User: A helix tryptophan stands out at this site on a NIPSNAP domain-containing protein from Actinomycetes. What does an antibody Fv need here?

Target: MIHELREYRALPGRAEDLHRRFADDTLALFAEFGLQVEGFWHEAGNRARIVYLLAFPDLEAADAHWARFQADPRWRALKARTESDGPLISEIRSTFLITPAYARS

Starting Fv: VH: QVQLVQSGAEVKKPGSSVKVSCKASGGSFSVYVYSWVRQAPGQGLEYLGYIDPYDGKTNYNEKFKGRVTITADKSTSTAYMELSSLRSEDTAVYYCARARLEFDFDIIFIDVWGQGTMVTVSS VL: DVVMTQSPLSLPVTLGQPASISCRSSQSLDPREPNGVLNWFQQRPGQSPRRLIYKTELRSSGVPDRFSGSGSGTDFTLKISRVEAEDVGVYYCMQSEQFPLTFGQGTKLEIK

The two are predicted to dock like this:
């Protein structure tokens, strides 16, 4: 089991568009493609900063699940439509996380 | 398991063209992009460009734009690279490589390479 | 194009000793994803390249844990904690931040 922490910063004035895309469409697609969300938040007092945690069996699975999601026609159409007036996101950080031995149950 | 199997070695004359094939096994052809990279004898690696088989979108290294054409056939899970107006300095091993795009930034991550195809250009 | 500069270009190493390969980019990599653009490939004699490390520090499946990657900005490093005979070959870094993808010149690792 490996986790991926993803950290997004929305462009000025685009935070609500980004939240809407996640809420209305993207999280459901994530579930369909095995992008298992274990937590989803925004920074307290800052809706422009979104943070979520994914779980995968291993890195190879993470790469495969992301590839299938990114190729999906529904995602491609959604991204094109929601970004027709420009991008929503100024920054993404992706960090893979391993549970150290002392934190395992 | 994905494997990329390329067509066999070719000997070509200057001014001619070569078309190299790259067949992907293991499924999921249209979910990845396919890159082409070459290596002249005793030298390093040089990127030519890629194709996204989903929509046929290509992007070519400007150095080769006008001479390189990259195509894909989804029905056969095969990518192709054609290089025209061959010169002796095009003598190289040509590799296909599978890659993933990062969904929000179009960043390319090569993960699997074909066995390579030797193209020799000689008079 | 982003120029990738490797050092050293030739690396003779005694078996069992550590090895370190440096890769420097002509501009800072990944202003949009700080740890996602630098990759390392190994090319054994007579073989095609094999990915060792991607996203700067992630080992590909089947790569031994004696291989590790690190770095940020313009400076990146591949380390081998204990060199084995099978590690002979040429090592390439590659940036994927900006099209076209560009490779370092390669570092030839040899057993001395």

Advisor: The structures and binding effects are all predictions, not measurements, and may be mistaken. Numbering runs sequentially along each chain. Initially, heavy-chain Phe103 rests against that tryptophan, target Trp66, while salt bridges reach target Arg6, Asp63 and Arg76.

User: What does heavy-chain Tyr54Phe do?

Advisor: Predicted affinity is about unchanged, so tyrosine stays. Either ring lies against target Arg76, and phenylalanine also meets target Pro73, suggesting the hydroxyl is dispensable.

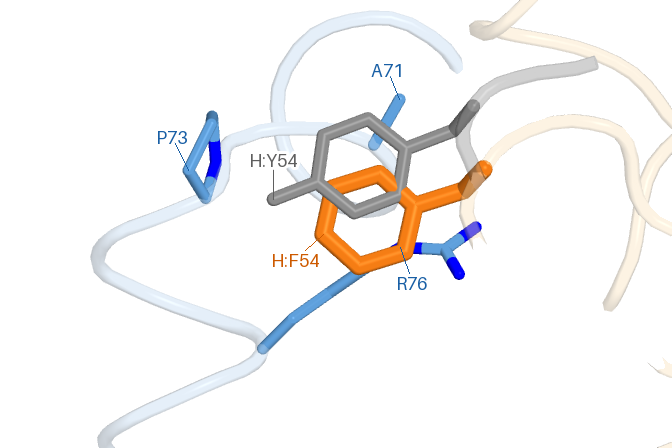
Heavy-chain Tyr54Phe, old side chain gray and new orange, with target Ala71, Pro73 and Arg76 in blue. Dashes in these pictures mark polar contacts in a single prediction; the discussion ignores those that don't recur across predictions.

User: And heavy-chain Glu102His + light-chain Arg32Trp?

Advisor: This mutant ranks worse. Glu102 formed a salt bridge with target Arg6, while Arg32 grazed target Glu91 and Ile92. No reliable pose emerges, leaving the cause uncertain.

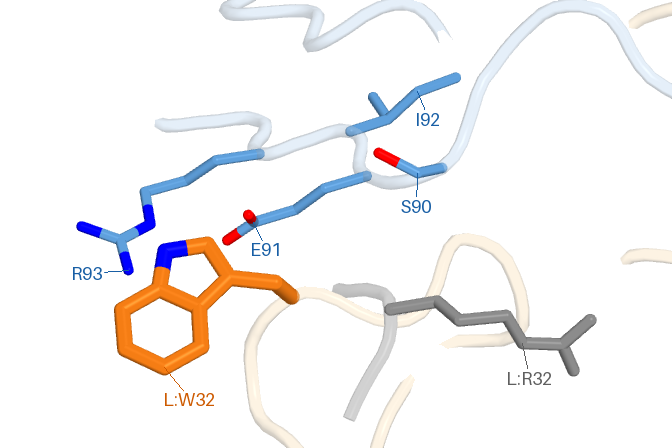
Light-chain Arg32Trp, overlaid on the earlier pose, with target Ser90 through Arg93.

User: Heavy-chain Asp52Ser + Tyr54Phe?

Advisor: Predicted affinity falls, and the binding mode is uncertain. Tyr54Phe alone was neutral, which points to Asp52Ser: uncharged serine cannot replace aspartate's salt bridge to target Arg76.

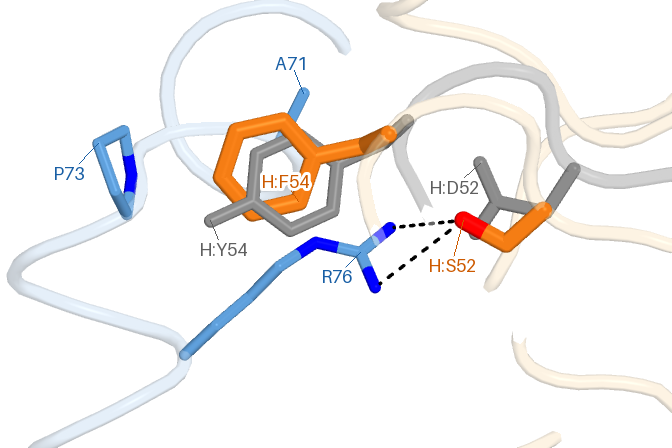
Heavy-chain Asp52Ser + Tyr54Phe with target Ala71, Pro73 and Arg76.

User: What about light-chain Glu57Tyr + Arg59Tyr?

Advisor: It is a better predicted binder and becomes the best design so far. Neither CDR-L2 position had a stable contact. Now Tyr57 brushes the target's Ser94–Phe96 strand and Tyr59 brushes target Leu59, though such faint contacts explain little.

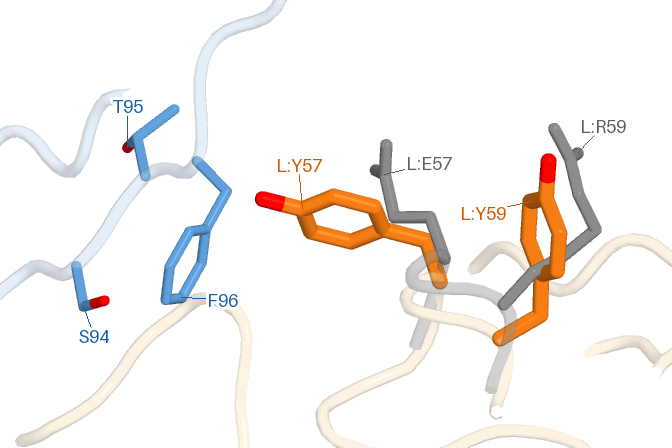
Light-chain Glu57Tyr + Arg59Tyr with target Ser94, Thr95 and Phe96.

User: Heavy-chain Leu101Ser + light-chain Ser61Asn?

Advisor: The pair is expected to reduce affinity. Position 101 still skims target Gln70, and position 61 still hydrogen-bonds to target Glu60. Heavy-chain Phe105 loses its packing against target Glu91, but the mutated positions show no clear cause.

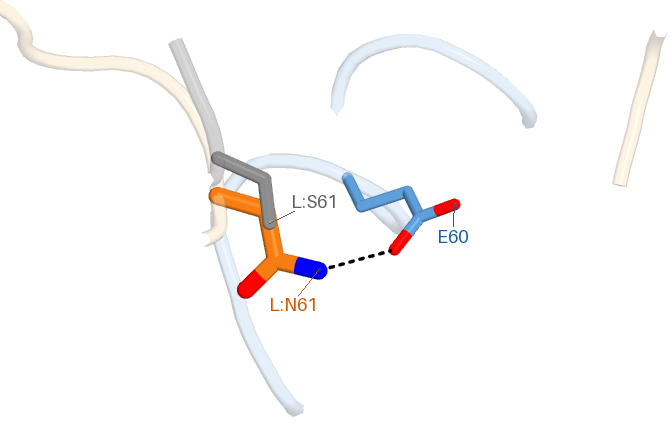
Light-chain Ser61Asn with target Glu60.

User: How does heavy-chain Ser30Leu + light-chain Pro34Asp fare?

Advisor: It ranks about level and is not kept. Position 30 remains at the fringe of target Ala71. Asp34 keeps proline's packing against target Arg93 and adds a salt bridge, perhaps offset by heavy-chain Glu102 losing its bridge to target Arg6.

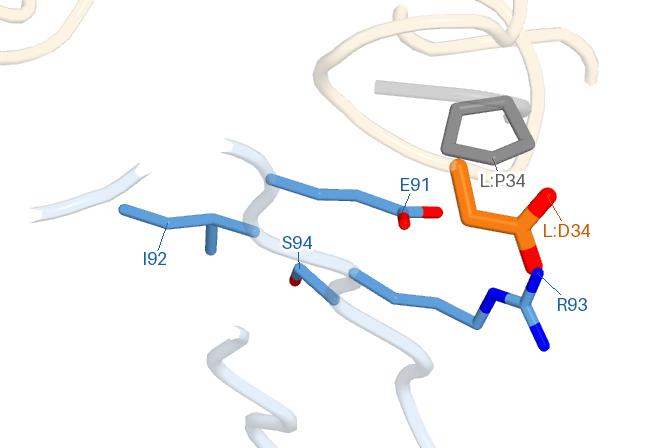
Light-chain Pro34Asp with target Glu91 through Ser94.

User: Light-chain Leu58Trp?

Advisor: Predicted affinity falls sharply. This CDR-L2 leucine nestled against target Leu59 and Phe96. The mutant has no dependable pose, but tryptophan is plausibly too bulky for that hydrophobic patch.

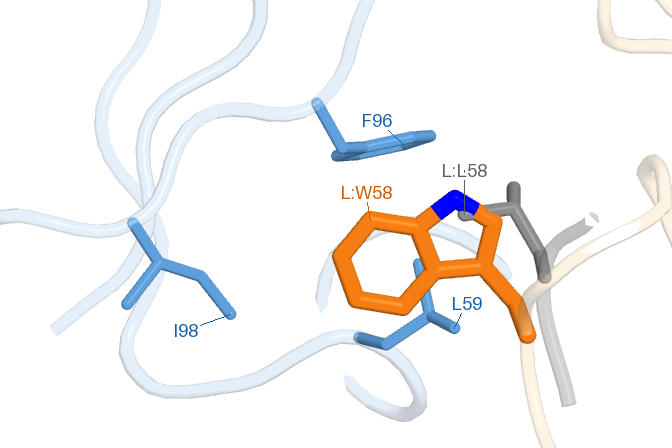
Light-chain Leu58Trp with target Leu59, Phe96 and Ile98.

User: Heavy-chain Phe105Lys + light-chain Ser61Asn?

Advisor: This is a poorer predicted binder. Phe105 lay against target Glu91 and Ile92, whereas lysine finds no lasting partner. Position 61 loses its hydrogen bond to target Glu60, and light-chain Arg32 loses its backbone hydrogen bond with target Ile92. Either mutation could contribute.

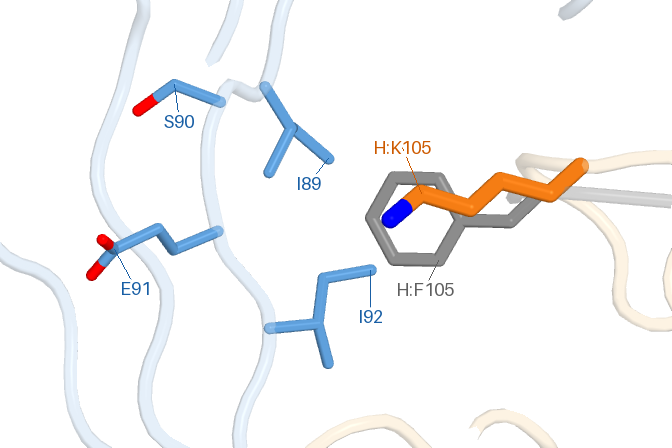
Heavy-chain Phe105Lys with target Ile89 through Ile92.

User: And heavy-chain Glu102Asp + Phe105Gly?

Advisor: Together they are predicted to diminish binding. The shorter aspartate loses the bridge to target Arg6, and glycine has no side chain to cover target Glu91 and Ile92. The backbone bond from light-chain Arg32 disappears again.

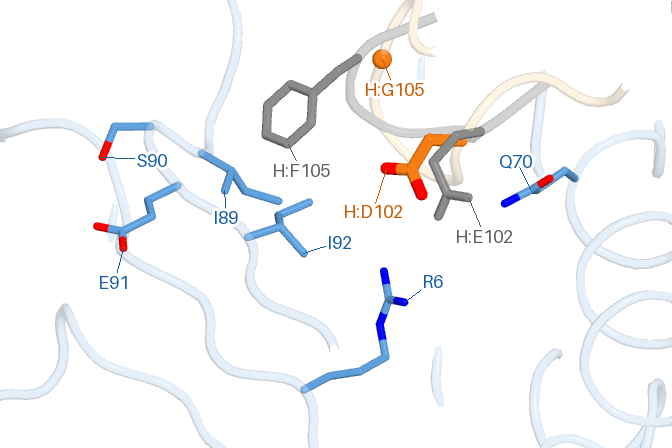
Heavy-chain Glu102Asp + Phe105Gly with target Arg6, Gln70, Glu91 and Ile92.

User: What happens with heavy-chain Phe103Pro?

Advisor: Predicted affinity rises, and proline is carried forward. In the preceding best design, phenylalanine touched target Trp66 and Gln70. Proline keeps both, adds target Phe69 and Trp75, and makes a backbone hydrogen bond to the latter. Its compact ring may fit this aromatic cluster better while stiffening CDR-H3, although heavy-chain Glu102 loses its salt bridge.

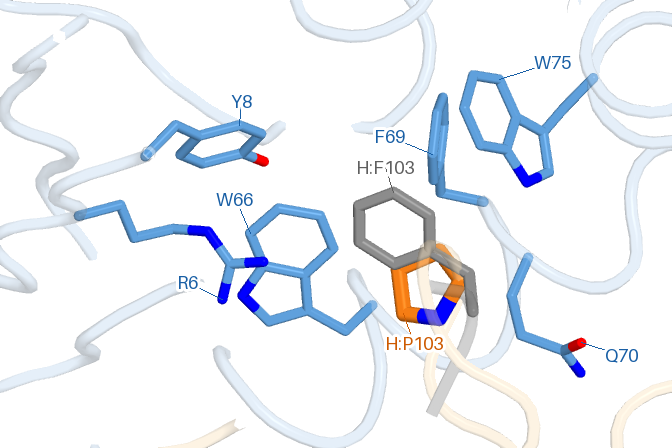
Heavy-chain Phe103Pro with target Trp66, Phe69, Gln70 and Trp75.

User: Heavy-chain Leu101Asn + light-chain Tyr54Ala?

Advisor: That mutant ranks far worse. Leucine's packing against target Gln70 dwindles with asparagine. Alanine removes a framework ring that contacted target Leu59 and Asp63 and hydrogen-bonded to that aspartate. New salt bridges elsewhere apparently cannot compensate.

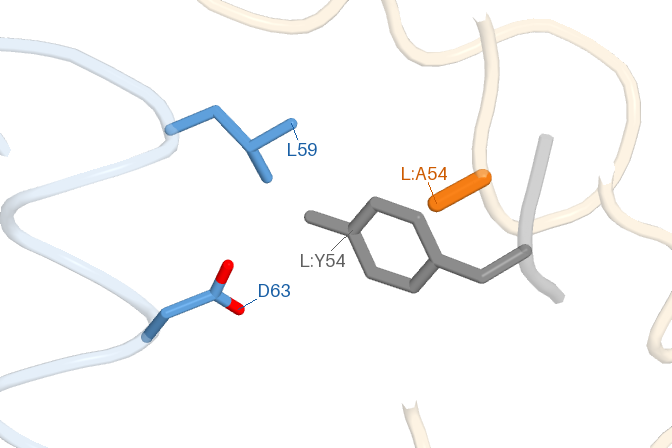
Light-chain Tyr54Ala with target Leu59 and Asp63.

User: Heavy-chain Tyr54His + Asp104Val?

Advisor: Predicted affinity holds roughly steady, so neither is adopted. Histidine preserves the contacts with target Pro73 and Arg76. Valine gives up aspartate's bridges to target Arg6 and Arg21 but sits against target Tyr8, Ile89 and Ile92. Heavy-chain Glu102 regains its bridge, possibly balancing the exchange.

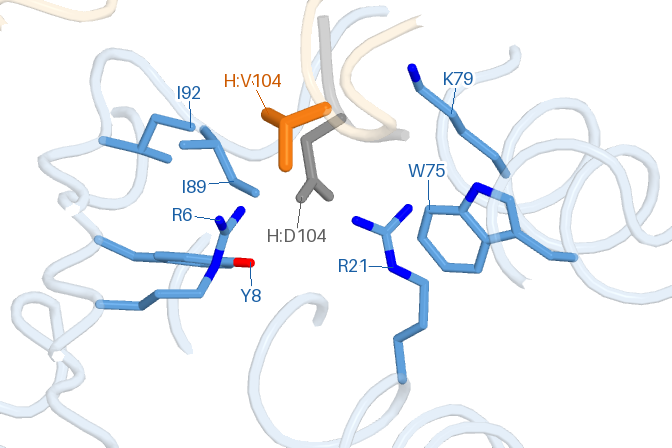
Heavy-chain Asp104Val with target Arg6, Tyr8, Arg21, Ile89 and Ile92.

User: How about heavy-chain Asp104Glu + light-chain Pro31Lys?

Advisor: The pair is expected to enhance affinity, and both are kept. Glutamate retains the bridge to target Arg21, loses those polar links aspartate made to target Arg6 and Tyr8, and reaches target Trp75. Its extra length may help despite the nearby negative charge of target Glu83. Position 31 only grazes target Ser90 and Glu91 either way, but the two effects cannot be separated.

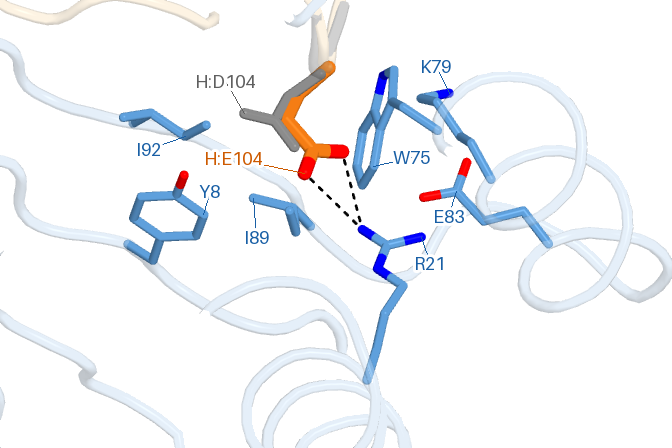
Heavy-chain Asp104Glu with target Arg21, Trp75, Glu83, Ile89 and Ile92.

User: Heavy-chain Glu104Leu + Phe105Asn?

Advisor: It is a poorer predicted binder. Leucine maintains the hydrophobic packing but forfeits the bridge to target Arg21. Asparagine loses the ring's contacts with target Glu91 and Ile92, and light-chain Arg32 again loses its backbone bond, suggesting Phe105 supports that pairing.

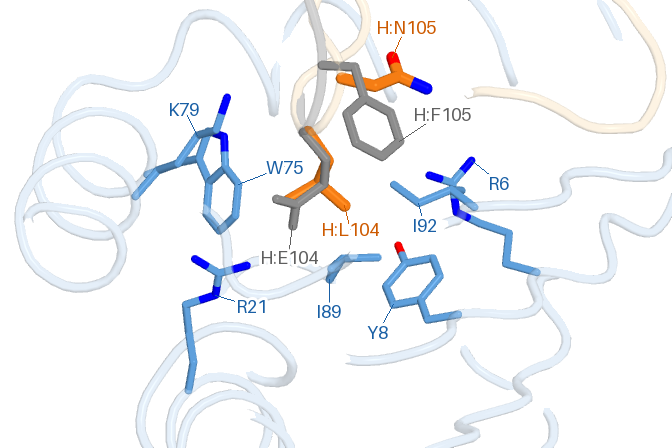
Heavy-chain Glu104Leu + Phe105Asn with target Tyr8, Arg21, Trp75, Ile89 and Ile92.

User: Light-chain Glu33Ala?

Advisor: Predicted binding is essentially the same, so glutamate stays. It leaned on target Arg93 and hydrogen-bonded to the backbone of target Ser94, whereas alanine just brushes target Ile92. Heavy-chain Glu102 recovers its bridge to target Arg6, which may compensate.

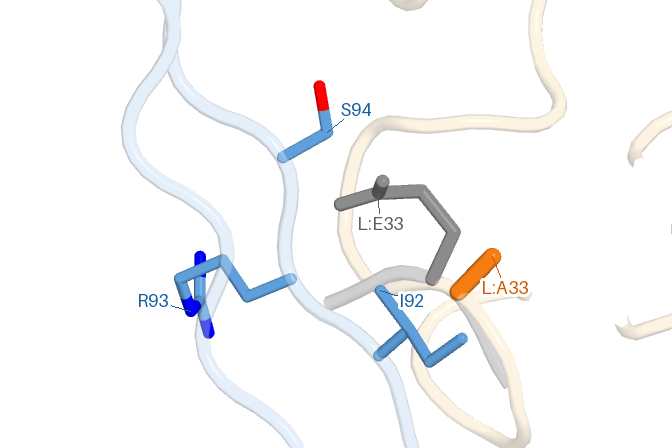
Light-chain Glu33Ala with target Ile92, Arg93 and Ser94.

User: And light-chain Glu33Ala + Tyr59Arg?

Advisor: This combination is predicted to boost binding and becomes the best design so far. Alanine sheds the same contacts as before. Since it was neutral alone, restoring Arg59 appears to help in this setting. The contacts do not show why: arginine, like tyrosine, scarcely reaches target Leu59.

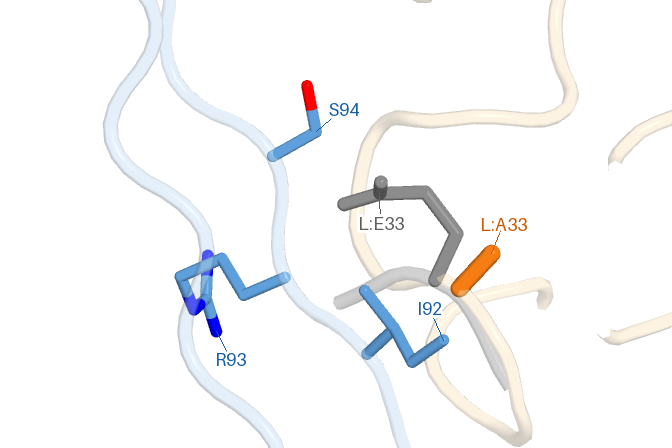
Light-chain Glu33Ala in the double mutant, with target Ile92, Arg93 and Ser94.

User: Heavy-chain Val31Tyr + Leu101His?

Advisor: Predicted affinity falls steeply. Valine fitted against target Ala67, Arg68 and Ala71, with a backbone hydrogen bond to target Gln70. Tyrosine keeps only the Ala71 contact, and histidine loses leucine's contact with target Gln70. The larger rings may fit poorly against this helix, though neither can be singled out.

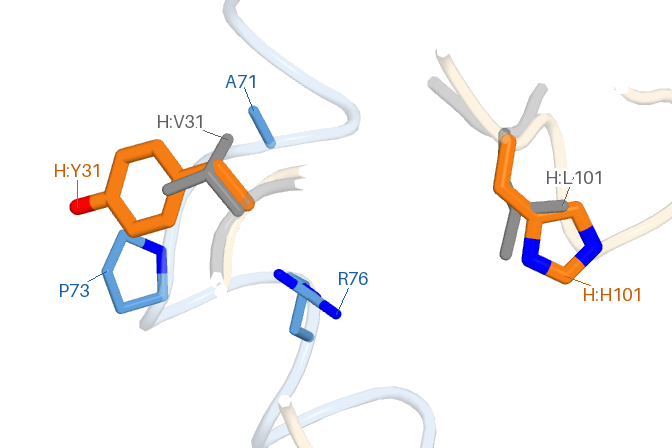
Heavy-chain Val31Tyr + Leu101His, old binder overlaid on the new pose, with target Ala71, Pro73 and Arg76.

User: Which design is best overall?

Advisor: The one with heavy-chain Phe103Pro + Asp104Glu and light-chain Pro31Lys + Glu33Ala + Glu57Tyr. It ranks far better than the start, with a confidently predicted interface.

Its sequence: VH: QVQLVQSGAEVKKPGSSVKVSCKASGGSFSVYVYSWVRQAPGQGLEYLGYIDPYDGKTNYNEKFKGRVTITADKSTSTAYMELSSLRSEDTAVYYCARARLEPEFDIIFIDVWGQGTMVTVSS VL: DVVMTQSPLSLPVTLGQPASISCRSSQSLDKRAPNGVLNWFQQRPGQSPRRLIYKTYLRSSGVPDRFSGSGSGTDFTLKISRVEAEDVGVYYCMQSEQFPLTFGQGTKLEIK

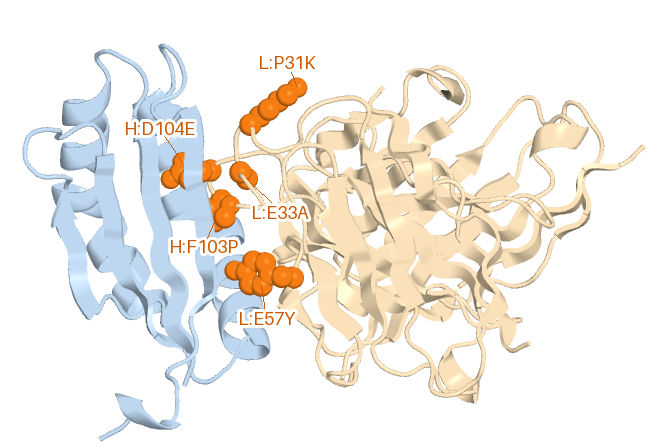
The final complex, target pale blue and binder pale orange, with side chains that differ from the start as orange spheres.

User: So what does this target want from a binder?

Advisor: In the heavy chain, the predictions favor compact Pro103 against the target's Trp66, Phe69 and Trp75, long acidic Glu104 reaching target Arg21, and aromatic Phe105 over target Glu91 and Ile92. Acids at heavy-chain 52 and 102 complement target Arg76 and Arg6, while aliphatic heavy-chain Val31 and Leu101 fit the helix around target Gln70.

In the light chain, they favor Leu58 on the target's Leu59–Phe96 patch, Tyr54 hydrogen-bonding to target Asp63, Tyr57 bonding to the backbone of target Phe96, and arginine at 59.

They disfavor tryptophan at light-chain 58 and, apparently, losing the acid at heavy-chain 52. On the weaker evidence of paired mutations, they also discourage rings at heavy-chain 31 and 101, and removing the ring from heavy-chain 105 or light-chain 54.